# Editing a nanobody against a Sphingomonas Hint domain-containing protein

The nanobody covers a largely nonpolar surface, made of short strands and neighboring loops, on a Hint domain-containing protein from Sphingomonas. All structures and outcomes here come from a structure prediction model, and real binding may differ.

Target sequence: MSVSIPRQRIASVTLRPMLYSGEQEGAFGGESLPIPRMGDRWAADIETAQLRLDAPGRDLVAALTQALTDDGSISIDQPNRPANMIAADGLVDGSGSGGTSLTVRGLPAGMAIARGIYFSIVHAGRRYVHMTTAASVVSSAGKVALPIWPMLRFLTVDGEIVELAQPRIEGKLTGFSGAKWIRNRIDPLGLVISERA

Starting nanobody: QVKLEESGGGLVQAGRSLRLSCAASEHLDSSYFMGWFRQAPGKERESVAVIELRFGSASYADSVKGRFTISRDNAKKTLYLQMNSLKPEDTAVYYCAAARSPISPFDSWGQGTQVTVSS

Predicted starting complex, target first:
Amino acid sequence: MSVSIPRQRIASVTLRPMLYSGEQEGAFGGESLPIPRMGDRWAADIETAQLRLDAPGRDLVAALTQALTDDGSISIDQPNRPANMIAADGLVDGSGSGGTSLTVRGLPAGMAIARGIYFSIVHAGRRYVHMTTAASVVSSAGKVALPIWPMLRFLTVDGEIVELAQPRIEGKLTGFSGAKWIRNRIDPLGLVISERA
Amino acid sequence: QVKLEESGGGLVQAGRSLRLSCAASEHLDSSYFMGWFRQAPGKERESVAVIELRFGSASYADSVKGRFTISRDNAKKTLYLQMNSLKPEDTAVYYCAAARSPISPFDSWGQGTQVTVSS
């Protein structure tokens, strides 16, 4: 169960890939297996503004404190998204699929989705971030097969939410060790949310 | 709001080629995507080819891959669809369209041009 981190007092959220370059250890410290990149995931580098002793500052500190023991989640911005753009969420279409493509339904027919668009899949109570690797156009049936990176980390479950409008990254929070209020302020923090394996 | 006007449609024998043009009222890069759609009688409109204007990458329907090529001429504010090896199933009204954002519906459309492919 993750803690939703509010965006007030957040100066920036920057996604970066976490490549699974670590090798799986053999039984006797032996040879690593070649990795087909099934463990690739995301981290978000987060910078806060200066925090104040006000409702937004208290809300953020509370969320960060709670995230010391739970996972945190925070919304991420789409690249090149105009401020007034309307986006729609969709649903995973079909169960039991894996790999580098995700079929999504329930989107407006004729909607174009560019390469490099982020989205999250809400699967089994956790969020998994993916990025489109090529442009697609939603069919007249409201469906689209999105080519994605990284590959799916689970087999699909029909009807799970695909968050295109406001994707969220979820994972382990680091860079916060507690609130240090000095004269009713906390200096800007550098934080990281890393998706779990 | 960009205005779009298609031309170049007509009757053509199967196996032959045709090039469609779409004249735009504004520079093409005022749009994020432009594309060609088609609608055959009794069927829903489907995408044929879409180009991302800033970077030039193109996407095609499976039924036209290898036969159709989308391109543009920014100086002439014109989008093209080169249609080779035409088949009777390519018969449709072809529309030029534009979308302003990386996630958006196509919201600017031309009036369409008829392409008829005889066997």

Numbering runs sequentially along each chain, rather than by an antibody scheme. Each mutant carries one edit to the template, the best design so far.

## CDR3 and the neighboring binding loops

Q: What does S to D at position 101, in CDR3, do?

A: The mutant is about level with the template by the score. Aspartate rests against the target's P82 just as serine does, so the added charge seems to be tolerated without finding a partner.

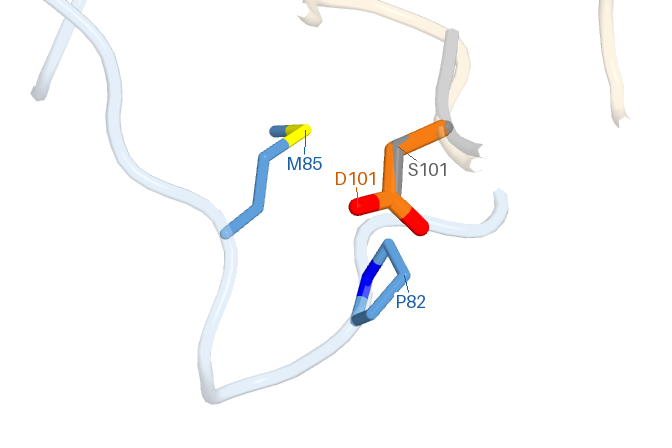
S to D at position 101 near the target's P82 and M85, with the old side chain gray, the new one orange and target residues blue. Each close-up shows one of several predicted models, with close polar atoms joined by dashes; a bond that most other predictions lack is treated as absent in the text.

Q: How does S to M at position 104, also in CDR3, fare?

A: It is inferior by the score. The template's S104 makes a backbone-to-backbone hydrogen bond with the target's A112, whereas the mutant cannot be placed reliably. Where two backbones lie this close, methionine may be too long.

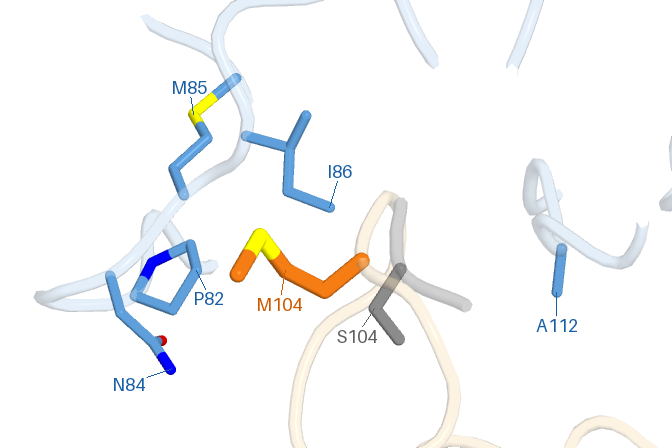
S to M at position 104, with the target's P82, M85, I86 and A112.

Q: What follows from F to Y at position 33, in CDR1?

A: By the model, binding becomes less likely. F33 lies against the target's A112, I113, A114 and A135, and with tyrosine the binding geometry is uncertain. This nonpolar patch probably accommodates the extra hydroxyl poorly.

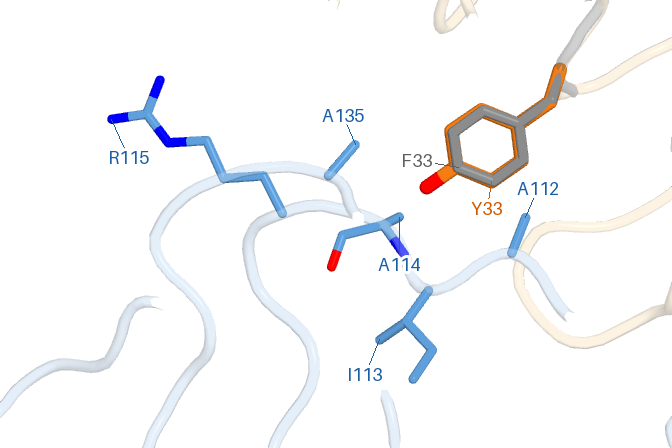
F to Y at position 33, overlaid on the template's pose by the target's A112, I113, A114 and A135.

Q: And E to R at position 52, in CDR2?

A: The score rates it inferior. E52 only grazes the target's A114, yet arginine leaves no dependable pose. The target's R115 is nearby, so repulsion is one possible cause and added bulk another.

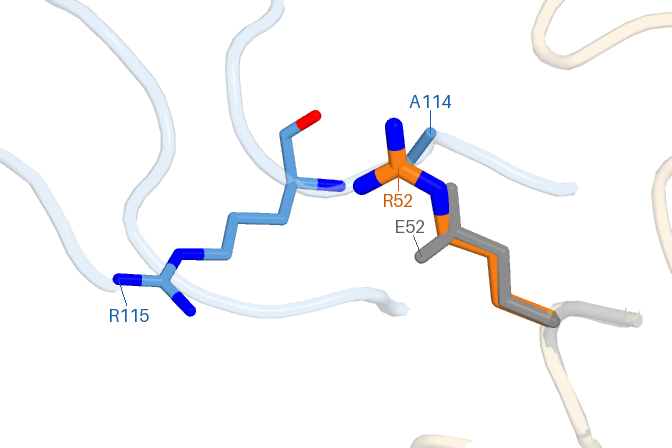
E to R at position 52, overlaid on the template's pose by the target's A114 and R115.

Q: What is the effect of I to T at position 103, in CDR3?

A: This mutant is less likely to bind, by the model. I103 nestles among the target's M85, M111 and I117, while the threonine version has no convincing placement. A smaller, polar side chain presumably fills this hydrophobic cluster less well.

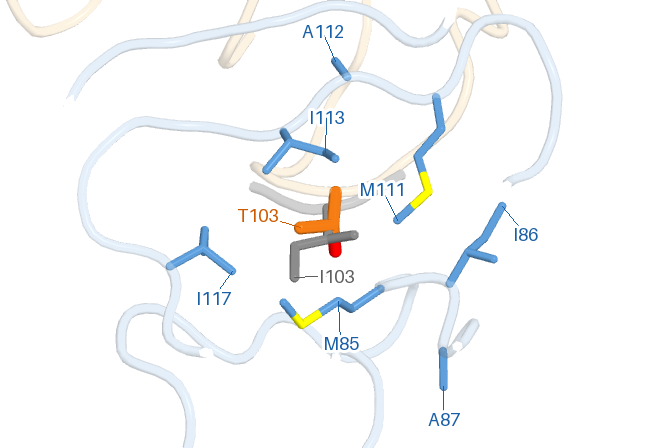
I to T at position 103, among the target's M85, M111 and I117.

## CDR2 and CDR1 near the target's A114 and A135

Q: What comes of S to N at position 59, in CDR2?

A: The score is essentially unchanged, and the template stays. Serine just brushes the target's A135, and asparagine hydrogen-bonds to its backbone. Elsewhere, the binder's E44 loses its hydrogen bond to the target's S140, and the binder's F106 leaves the target's V137. Gain and losses may cancel.

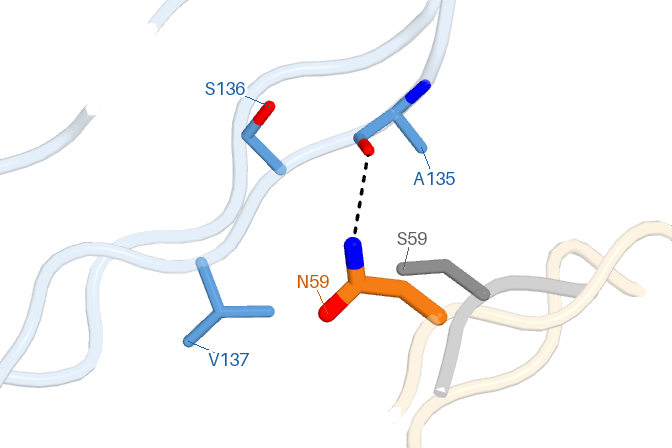
S to N at position 59, beside the target's A135, S136 and V137.

Q: How does F to H at position 33 compare?

A: Histidine is inferior by the score. Phenylalanine's packing across the target's A112 to A114 and A135 gives way to an uncertain pose. Both histidine and tyrosine add polarity, which suggests that this patch prefers a plain hydrocarbon ring.

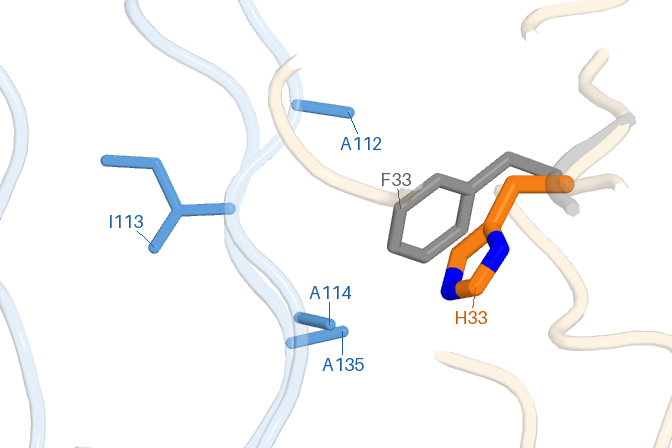
F to H at position 33, overlaid on the template's pose by the target's A112, I113, A114 and A135.

Q: What about E to F at position 52?

A: The model finds the mutant less likely to bind. Glutamate's light touch on the target's A114 is replaced by no trustworthy arrangement. Phenylalanine is neutral, so repulsion cannot explain both edits here. Each adds bulk and removes a carboxylate, and either change could matter.

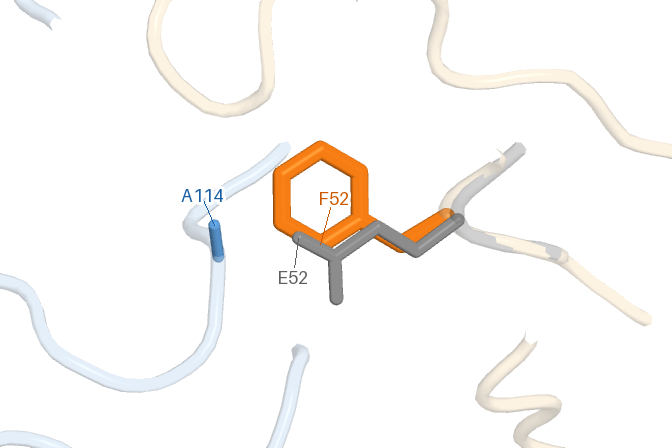
E to F at position 52, overlaid on the template's pose by the target's A114.

## CDR3 along the target's G110 to A112 strand

Q: What happens with P to L at position 105?

A: The mutant is far superior by the score and becomes the template. Proline hardly reaches the target's G110 and M111, but leucine packs against both and against I86. Burying more nonpolar surface probably helps, as may freeing the backbone from proline's ring. The gain comes although the binder's F33 and F106 lose contact with the target's A135 and V137, respectively.

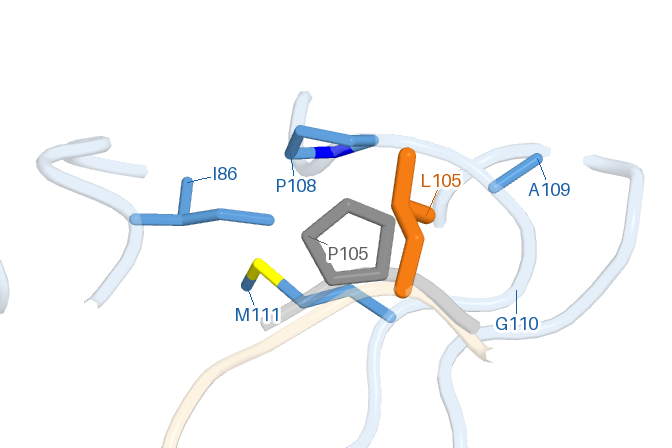
P to L at position 105, near the target's I86, G110 and M111.

Q: How does F to L at position 106 turn out?

A: By the model, it is much less likely to bind. Phenylalanine covers the target's A112; leucine instead touches V137 and makes a backbone-to-backbone hydrogen bond with G110. The binder's S47, S101 and I103 also part from the target's V137, N84 and L164, respectively. The ring may help seat the whole loop.

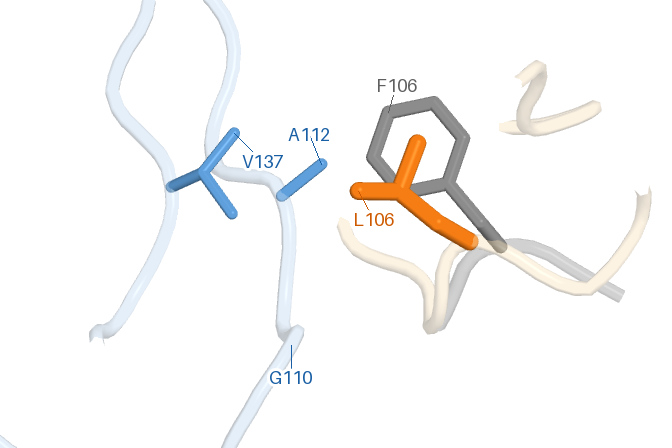
F to L at position 106, with the target's G110, A112 and V137.

Q: Where does S to A at position 104 lead?

A: Alanine is superior by the score, and this mutant is the new template. The backbone hydrogen bond with the target's A112 is the same before and after, so the contacts do not explain the gain. Taken with the methionine result, it suggests a tight site suited to a small nonpolar residue.

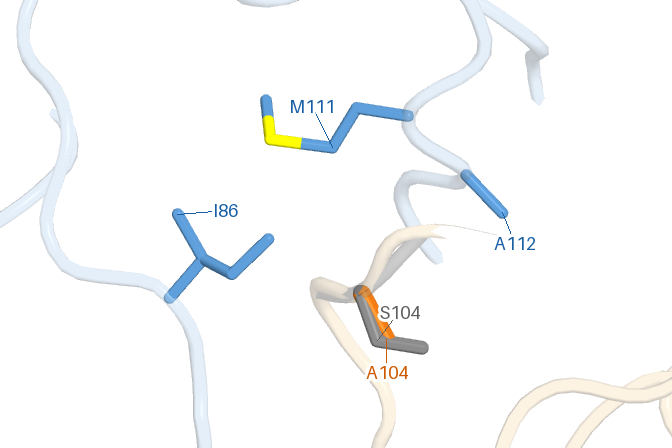
S to A at position 104, beside the target's I86, M111 and A112.

Q: What does F to R at position 106 do?

A: The result is far inferior by the score. The ring on the target's A112 is gone, and the model cannot settle on a pose. A flexible, charged side chain is probably a poor cover for this nonpolar spot.

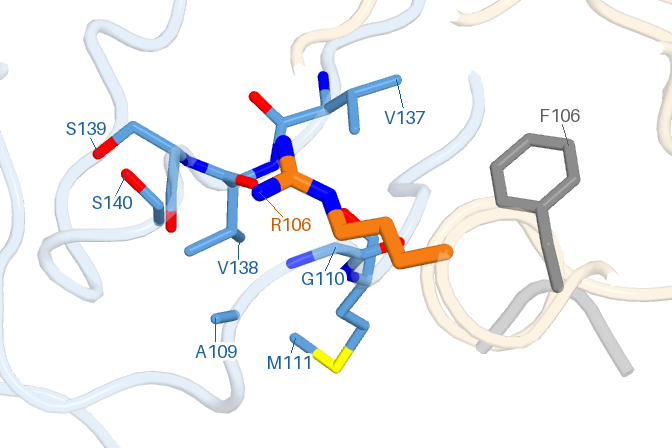
F to R at position 106, overlaid on the template's pose near the target's G110, M111 and V137.

Q: And F to W at the same position?

A: Binding is less likely, by the model. Tryptophan keeps phenylalanine's contact with the target's A112 and adds a hydrogen bond to the G110 backbone, but the binder's L105 loses its contact with G110. The milder penalty than for leucine or arginine suggests that an aromatic ring suits the site, though a larger one may disturb its neighbor.

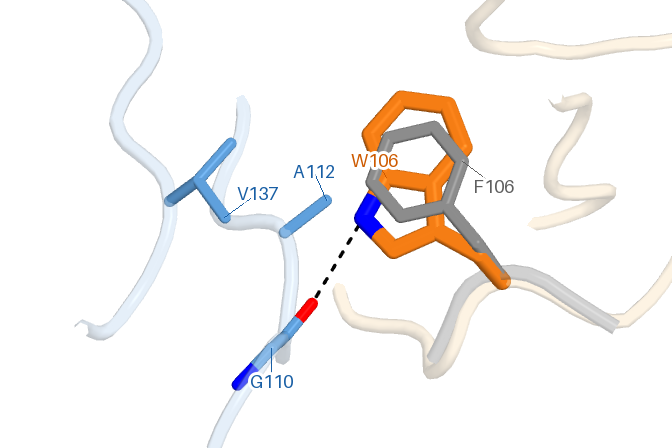
F to W at position 106, with the target's G110, A112 and V137.

## CDR2 by the target's A135 to V137

Q: How does S to R at position 59 fare?

A: It is inferior by the score. In the current template, S59 hydrogen-bonds to the backbone of the target's A135. Arginine keeps such a bond and packs against A134 and A135. Elsewhere, the binder's P102 gains contact with the target's I117, while its framework F37 loses the target's V137. These contacts do not clearly explain the decline, though the charge may be unwelcome.

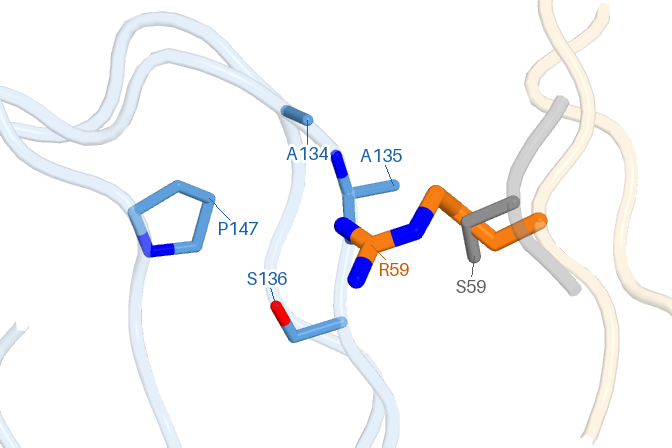
S to R at position 59, near the target's A134, A135 and S136.

Q: What comes of S to W at position 59?

A: This mutant is more likely to bind, by the model, and becomes the template. Tryptophan trades serine's hydrogen bond for packing across the target's A135, S136 and V137. The binder's F37 loses contact with V137, and its E44 no longer touches or hydrogen-bonds to the target's S140. Given the asparagine and arginine results, broad ring coverage seems worth more here than a bond to A135.

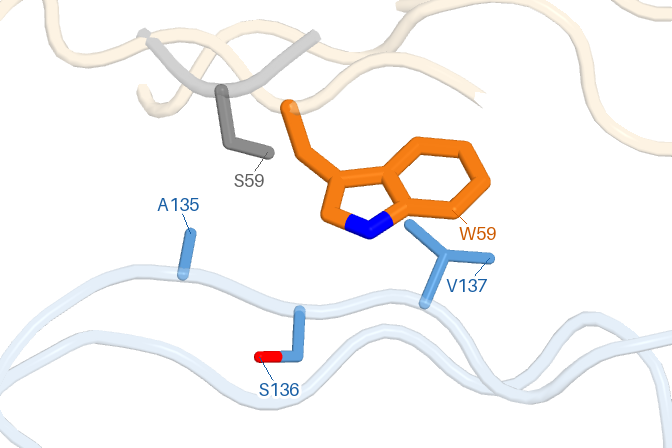
S to W at position 59, with the target's A135, S136 and V137.

## The interface as a whole

The best design carries P to L at position 105, S to A at position 104 and S to W at position 59. It is far superior to the start by the score, and its interface is predicted with confidence.

Final nanobody: QVKLEESGGGLVQAGRSLRLSCAASEHLDSSYFMGWFRQAPGKERESVAVIELRFGSAWYADSVKGRFTISRDNAKKTLYLQMNSLKPEDTAVYYCAAARSPIALFDSWGQGTQVTVSS

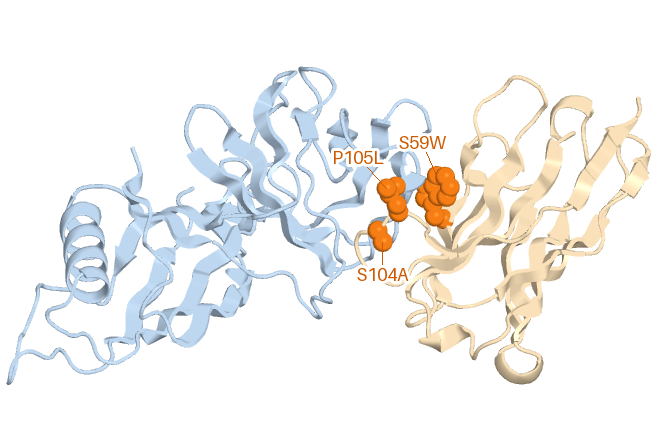
The final complex, with the target pale blue, the binder pale orange and side chains that differ from the start as orange spheres.

The predictions favor a CDR3 that combines backbone pairing with hydrophobic packing. The binder's P102, I103 and A104 form backbone hydrogen bonds with the target's A114, I86 and A112, respectively. Among the side chains tried, they favor isoleucine at 103 for the target's M85, M111, I117 and L164, small alanine at 104, leucine at 105 against I86 and M111, and phenylalanine at 106 over A112.

Outside CDR3, they favor phenylalanine at 33 on the target's A112 to A114, tryptophan at 59 across A135 to V137, and glutamate at 52, which in the final design touches A114 and hydrogen-bonds to the R115 backbone. They disfavor added polarity at binder positions 33 and 103, bulk at 52 and 104, arginine at 59, and each tested replacement of F106, even when it brings a new hydrogen bond.